Designing a minibinder against an archaeal four-helix bundle

The target is a four-helix bundle protein, or possibly one domain of it, from a Candidatus Woesearchaeota archaeon. The site is a helical surface where the greasy and aromatic side chains of L8, W11, F15, L19 and Y22 lie near the polar T45, S48 and T49 and the charged E16, K20, K23 and E53.

Target sequence: MAQNYKQLRIWKRSFELALKVYKITAKFPKSEKYNLTAQIRRAATSISTNIAEGASRHTARDFIRFLHQSYGSLKEAENLLLLSKELKYLLVKDFQPLQKEIDEIARMIYRFIERIKG

The binder has 63 residues and meets the site with helices 1, 3 and 4.

Starting binder sequence: NPIAEFVESQFRRFSGGSISERFRRFFDRLEPMDDDDAVDVVMEWLEENNGFDFFDDFSDDDE

Co-folded model of the target and the binder:
Amino acid sequence: MAQNYKQLRIWKRSFELALKVYKITAKFPKSEKYNLTAQIRRAATSISTNIAEGASRHTARDFIRFLHQSYGSLKEAENLLLLSKELKYLLVKDFQPLQKEIDEIARMIYRFIERIKG
Amino acid sequence: NPIAEFVESQFRRFSGGSISERFRRFFDRLEPMDDDDAVDVVMEWLEENNGFDFFDDFSDDDE
Repeated sequence: MAQNYKQLRIWKRSFELALKVYKITAKFPKSEKYNLTAQIRRAATSISTNIAEGASRHTARDFIRFLHQSYGSLKEAENLLLLSKELKYLLVKDFQPLQKEIDEIARMIYRFIERIKG
Repeated sequence: NPIAEFVESQFRRFSGGSISERFRRFFDRLEPMDDDDAVDVVMEWLEENNGFDFFDDFSDDDE
């Protein structure tokens, strides 16, 4: 029960982040459609996808492995969004809320992994 | 529509591969939408489906 709430909350926030990334990257230059835009969207959707995949697994070991993969995708998305800001595809006012949300989700994933380990 | 595909893939992973008729109709609504409109509709839908009841409601519809 309590773990199901935490899994769902982390998943929901990650899923919402991916949707926000889709809206933000729609404004990127068309020349990036199959490059930077695709890379960011893949990383962002992988965050929630790995959480969902891990939640369907039968062992804590498998779940932790998928949570680590989700954390990696989160950091990849952050780095590529930072690059997008430096390239001027993304305004600072749009980047800062995304970075804050990414940081919060990363902390939630880390704490959840530690709790599962016991 | 990539938004509809993304949403459907998430639900299938949580449900073990099956989705209810209610959610199938939701995904069918998203399919013809522009990407920006689809994102807005999905975000609004998440707001309406609070807390842990999200997947409880999903699992009750057909299976």

Each design makes a few replacements in the best binder so far, the baseline. All structures and binding effects here come from computer prediction, not from the lab.

The first design changes I to Y at position 3 and F to V at position 14, both in helix 1. I3 rests on target Y22, and F14 on target W11 and A52. Next to the baseline, this variant is predicted to bind far worse. It has no reliable placement on the target. Valine may be too short to fill the space, or tyrosine too bulky.

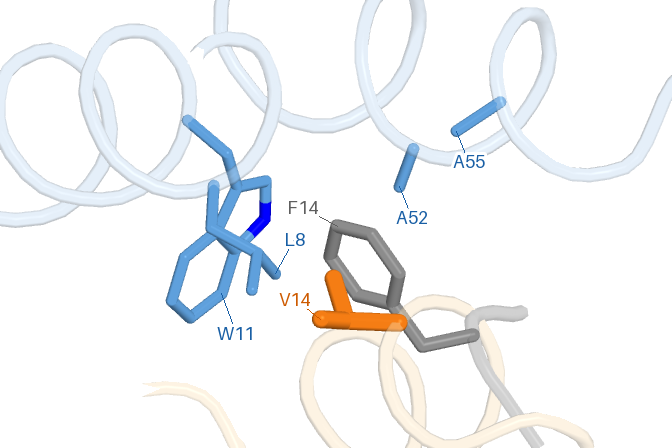
F to V at position 14 beside target L8, W11, A52 and A55, with the old side chain gray, the new one orange and target residues blue. These views use one predicted model apiece and draw its polar contacts as dashes; the text counts only contacts that most of the models share.

Next come F to A at position 11, which grazes target W11, and F to Y at position 55, which lies against target L8 and W11 from helix 4. If tested, this design should come out behind the baseline. Its binding position is uncertain. Removing one ring may loosen the packing, and adding a hydroxyl to the other may disturb a greasy contact.

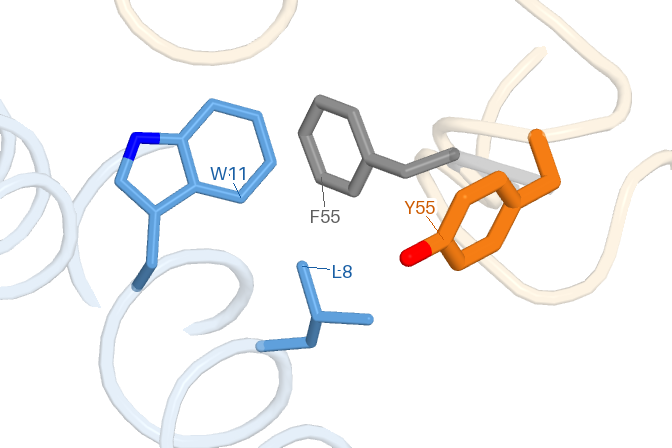
F to Y at position 55, near target L8 and W11.

Another design makes F to L at position 6, D to V at 36 and G to V at 51. F6 covers target F15, A18, L19 and T45, D36 skims target K23 and A26, and G51 has no lasting contact. The modelled bond is about as strong as the baseline's, which stays. L6 keeps target F15 and T45 and finds Y22, while V36 and V51 offer little. Gains and losses seem to cancel.

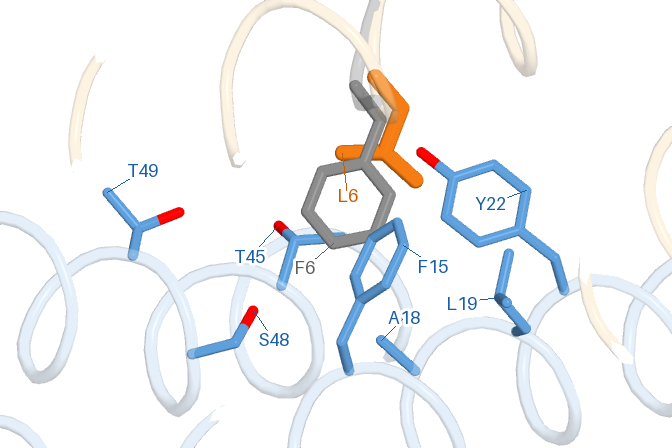
F to L at position 6, among target F15, L19, Y22 and T45.

Now take P to E at position 2, F to I at 14 and G to V at 51. P2 brushes target Y22, F14 sits on target W11 and A52, and G51 lacks a partner. This binder is predicted to outperform the baseline, and replaces it. E2 hydrogen-bonds to target Y22, I14 adds target L8 to the old contacts, and V51 meets target K12. All three extend the interface, so any could contribute.

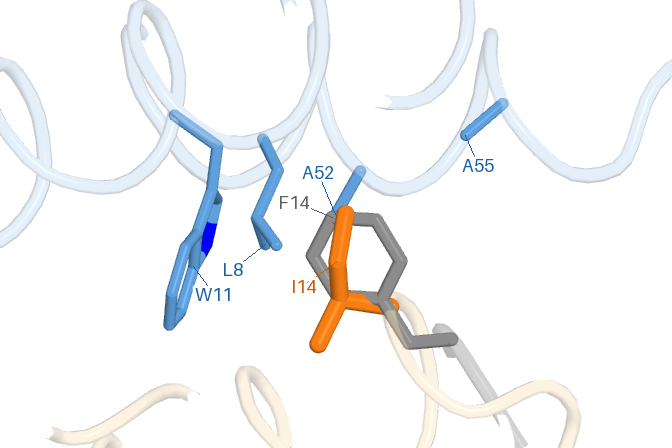
F to I at position 14, beside target L8, W11 and A52.

The following pair is S to R at position 18, in a loop without steady target contact, and M to L at 43, in helix 3 against target L19. Here predicted binding rises, and both are kept. R18 still has no partner, while L43 reaches target K20 as well as L19. Leucine may suit lysine's greasy stem, though the loop replacement could help indirectly.

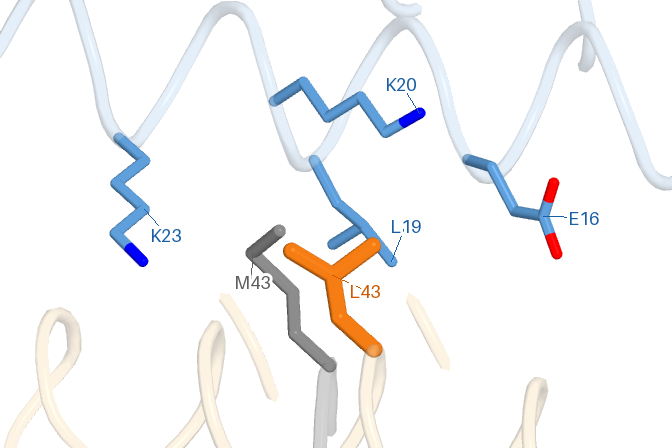
M to L at position 43, near target E16, L19, K20 and K23.

Then come D to Y at position 40 and F to V at 52. D40 forms a salt bridge with target K23, and F52 now leans on target Y5, L8 and R9. The variant is expected to bind about as well as the baseline, which stands. Y40 loses the bridge, and V52 keeps only target Y5 and L8. Neither the bridge nor the ring appears essential.

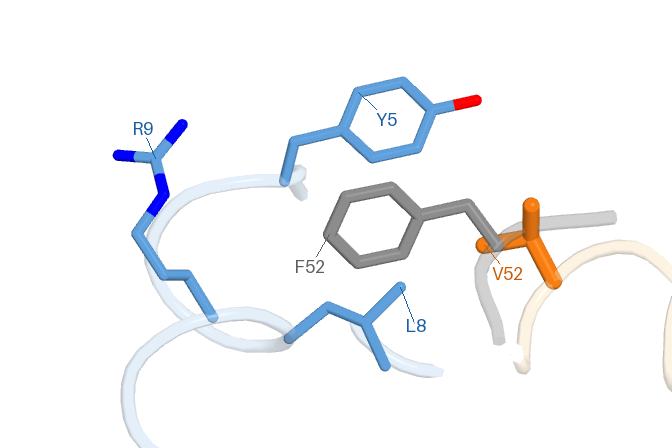
F to V at position 52, near target Y5, L8 and R9.

One design combines F to N at position 6, D to Y at 35, V to P at 39 and F to A at 55. F6 covers the patch around target F15, D35 hydrogen-bonds to target Y22, V39 touches target L19, Y22 and K23, and F55 meets target L8 and W11. It should fall far behind the baseline in a test. No dependable pose emerges. Asparagine and alanine give up greasy surface, and proline may disrupt helix 3.

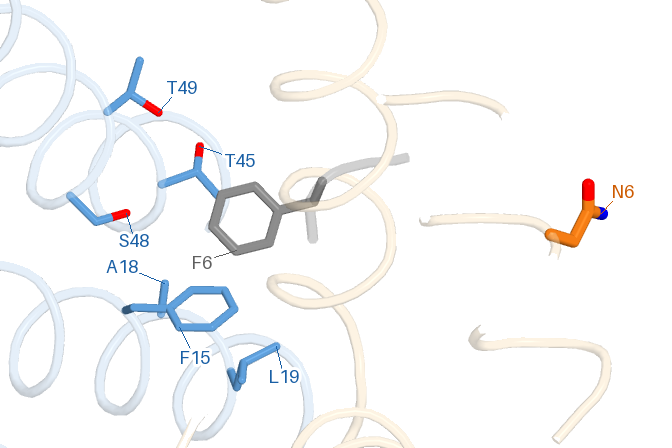
F to N at position 6, overlaid on the baseline pose near target F15, A18, L19 and T45.

Next are Q to H at position 10, D to E at 28 and V to A at 41. Q10 hydrogen-bonds to target W11, S48 and T49, while the other two have no regular target contact. The computed bond is far weaker than the baseline's, with no convincing pose. A rigid histidine may fail to reproduce the bonds of glutamine's amide, although the other replacements could affect the fold.

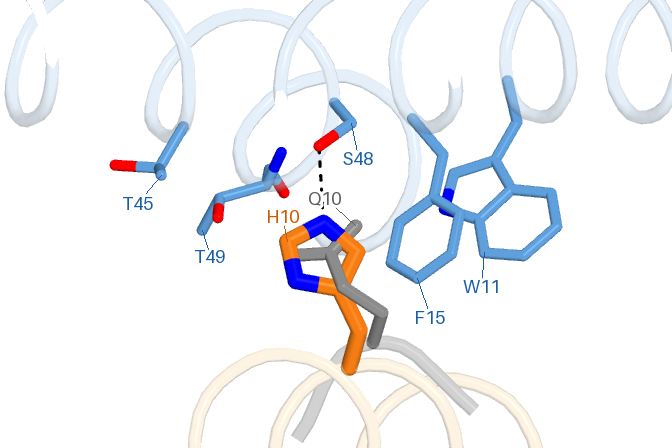
Q to H at position 10, among target W11, F15, S48 and T49.

Consider F to W at position 6, R to K at 13, I to W at 14 and D to M at 35. F6 sits by target F15, R13 pairs with target E53, I14 touches target L8, W11 and A52, and D35 bonds to target Y22. The binder is predicted to underperform the baseline. Both tryptophans gain contacts and K13 keeps the salt bridge, but M35 loses the hydrogen bond and L43 leaves target K20. The larger rings may push the helices out of their best fit.

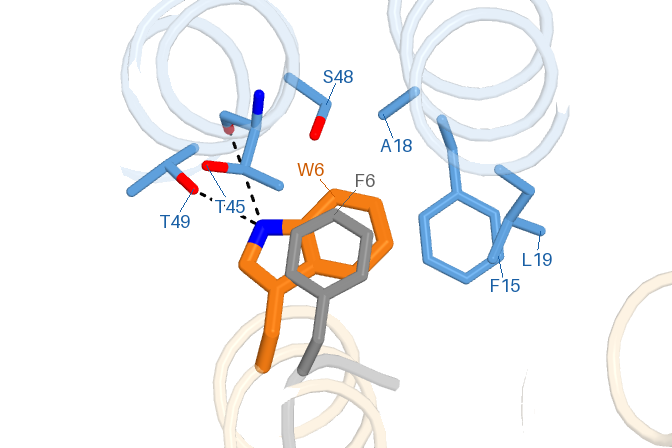
F to W at position 6, near target F15, L19, T45 and T49.

Another pair is F to A at position 11, now against target W11 and F15, and L to F at 43, against target L19 and K20. Here the modelled binding drops. F43 keeps the same partners, but A11 loses both, and helix 4 sheds contacts with target L8 and R9. Both designs with A11 fare poorly, suggesting that this ring supports the interface, though neither tests it alone.

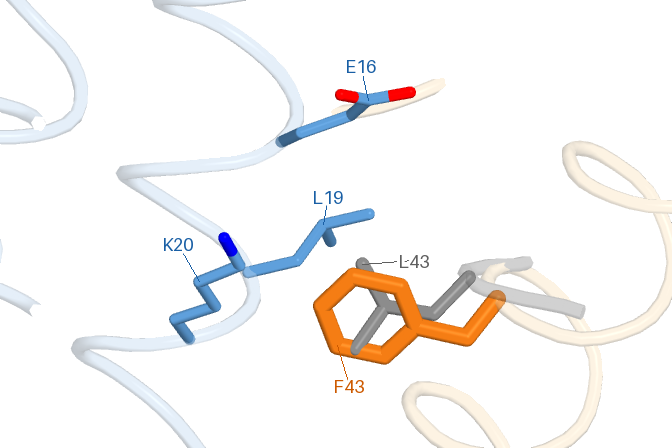
L to F at position 43, near target E16, L19 and K20.

The next design has V to H at position 7, D to M at 40, and F to Y at both 52 and 55. V7 touches target F15, D40 pairs with target K23, and the two rings flank target L8. Compared with the baseline, predicted binding is far worse. The pose is unresolved. Since D40 could be replaced earlier, polar groups on three greasy contacts are the likelier trouble.

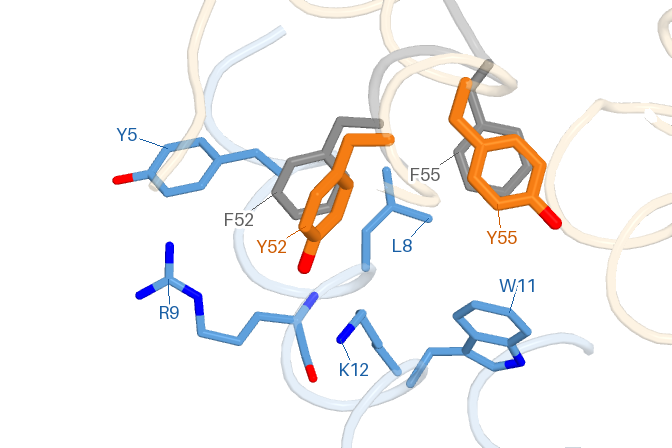
F to Y at positions 52 and 55, near target Y5, L8, R9 and W11.

Now come F to L at position 6, V to T at 42, F to D at 52 and F to L at 55. F6 and V42 both touch target F15 and L19, F52 meets target Y5, L8 and R9, and F55 meets target L8 and W11. This design should finish ahead if tested, and becomes the baseline. L6 shifts toward target Y22, T42 keeps target L19, D52 scarcely reaches the target, and L55 touches target N4 and L8. V51 moves onto target Y5 and L8, so smaller side chains may let helix 4 settle better. L6 brought no net gain in its earlier combination.

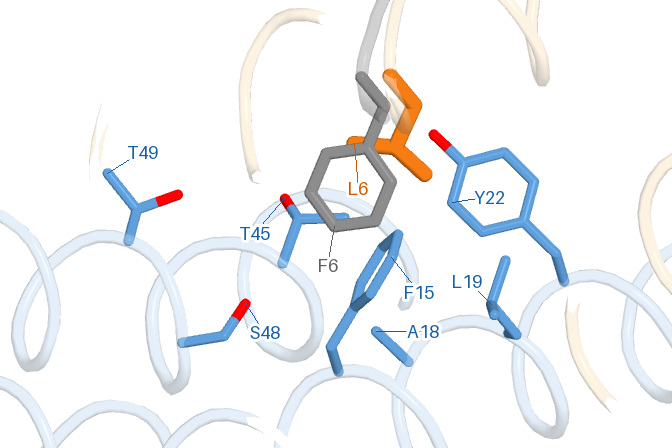
F to L at position 6, beside target F15, Y22 and T45.

Another set is Q to V at position 10, R to W at 13, L to Y at 46 and V to F at 51. Q10 makes its three hydrogen bonds, R13 pairs with target E53, L46 lies on target F15 and E16, and V51 on target Y5, L8 and R9. The predicted bond is far weaker than the baseline's. No trustworthy pose is found. Valine's side chain cannot hydrogen-bond, and three new rings may crowd the interface.

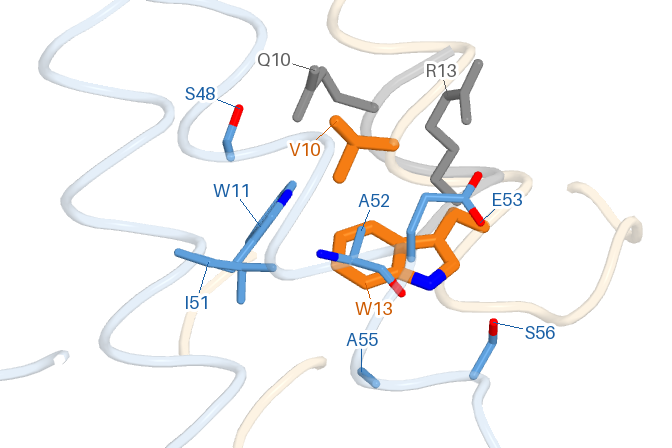
R to W at position 13 and Q to V at 10, overlaid on the baseline pose near target W11, S48, A52 and E53.

Then come R to A at position 13, which touches target T49 and pairs with E53, and N to G at 50, a loop residue grazing target K12. The binder is expected to beat the baseline, and both carry forward. A13 only brushes target A52, G50 still grazes target K12, and L46 now packs against that lysine. The salt bridge seems dispensable, and glycine may ease the turn into helix 4.

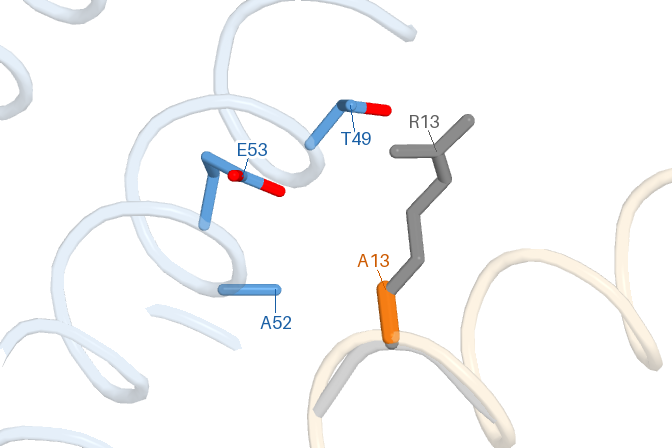
R to A at position 13, near target T49, A52 and E53.

The following design makes A to L at position 13, V to A at 51, F to Y at 54 and L to F at 55. A13 skims target A52, V51 covers target Y5, L8 and R9, F54 touches target W11, and L55 target L8. Here computed binding falls. L13 makes only glancing contacts, Y54 and F55 keep the same partners, and A51 retains just target L8. Thinner packing at 51 is one plausible cause.

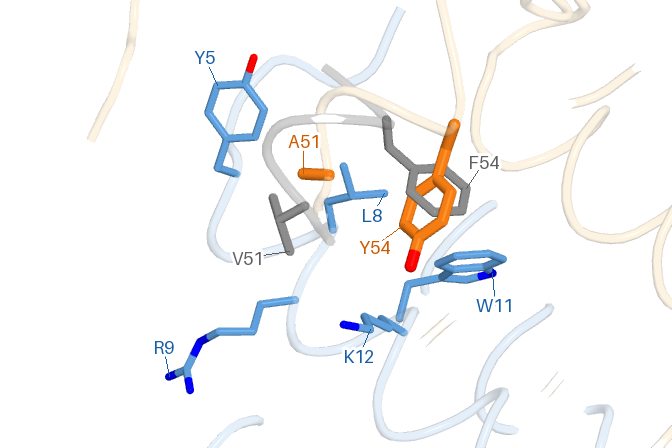
V to A at position 51 and F to Y at 54, near target Y5, L8, R9 and W11.

Next are D to T at position 34, in a loop, and D to V at 53, in helix 4. Neither aspartate holds a target contact. The variant is predicted to bind better than the baseline, and takes its place. The new residues have no steady partners either, but D36 gains a salt bridge to target K23, while L46 leaves target K12 and E47 approaches the like-charged target E16. These contacts do not clearly explain the gain. Removing two charges may ease repulsion within this acidic binder.

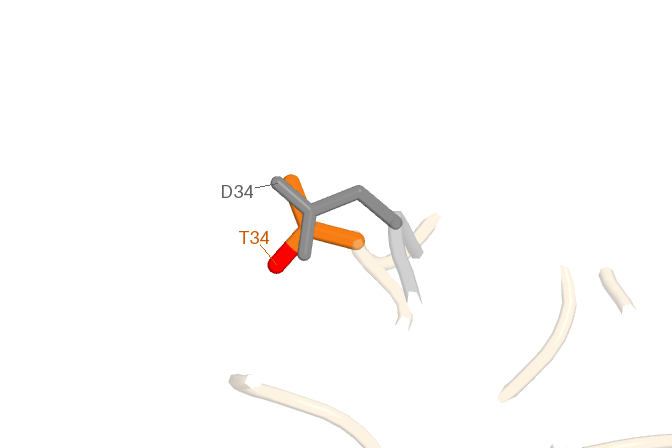
D to T at position 34, with no target residue close enough to draw.

Now take L to V at position 46, which rests on target F15 and E16, and F to A at 58, a loop residue with no persistent target contact. In a test, this design should trail the baseline. V46 keeps both partners and adds target K12, but L6 and V7 lose target F15. The shorter side chain may draw helix 3 inward at the expense of helix 1, though A58 could also matter.

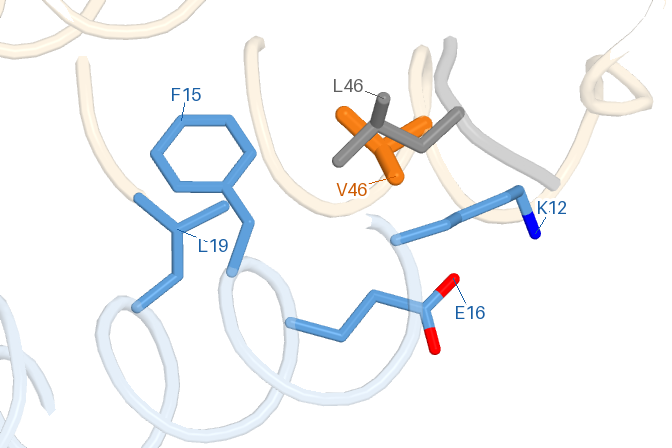
L to V at position 46, near target K12, F15, E16 and L19.

Another design pairs L to V at position 43 with F to Y at 54. L43 spans target E16, L19 and K20, and F54 touches target L8 and W11. The modelled bond is far weaker than the baseline's. V43 keeps only target L19, Y54 only target L8, and E2 loses its hydrogen bond to target Y22. Valine probably lacks the reach, and tyrosine at 54 is again part of a losing design.

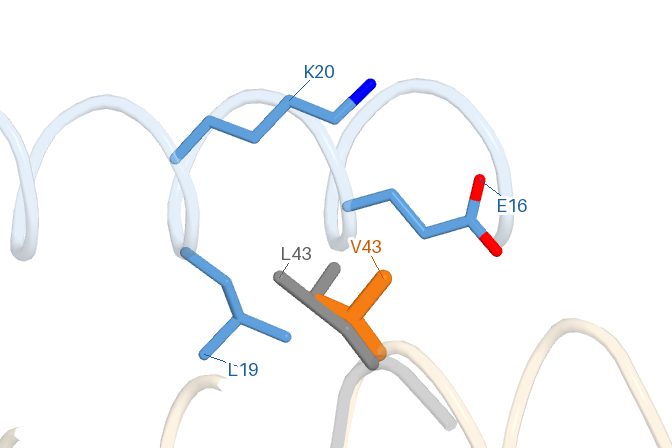
L to V at position 43, near target E16, L19 and K20.

The best binder is therefore the one that introduces T34 and V53. It also carries E2, L6, A13, I14, R18, T42, L43, G50, V51, D52 and L55. It is predicted to bind far better than the start, with a confidently modelled interface.

Final binder sequence: NEIAELVESQFRAISGGRISERFRRFFDRLEPMTDDDAVDVTLEWLEENGVDVFLDDFSDDDE

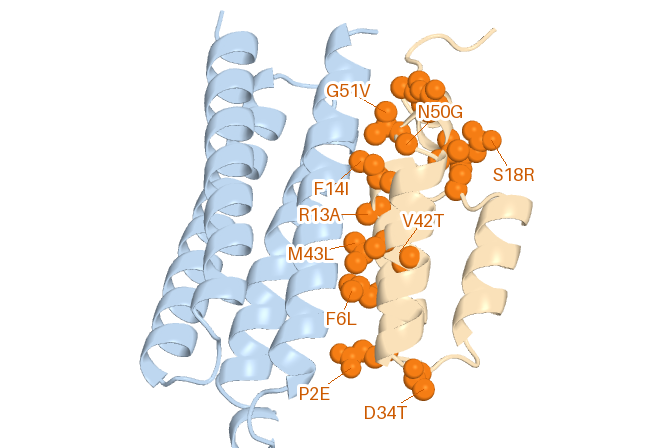
The final complex, with the target pale blue, the binder pale orange and side chains that differ from the start as orange spheres.

The predictions favor a mostly greasy binding face built from medium-sized side chains. Binder L6, V7 and L46 surround target F15, V39 and L43 cover target L19, and I14 fits against target L8, W11 and A52. V51 and L55 meet target Y5 and L8, while phenylalanines at 11 and 54 rest on target W11. The polar anchor is binder Q10, bonded to target W11, S48 and T49. At the edge, E2 bonds to target Y22, and D36 and D40 pair with target K23, although salt bridges appear negotiable and position 13 does well as alanine.

Because every design changes several residues, the warnings are tentative. The predictions argue against replacing Q10, stripping the ring from 11, shortening 43, 46 or 51, putting tyrosine at 54 or 55, and placing proline in helix 3. They also discourage polar side chains at 6 and 7 and extra bulk at 6, 13 and 14, where a close fit seems to count for more than size.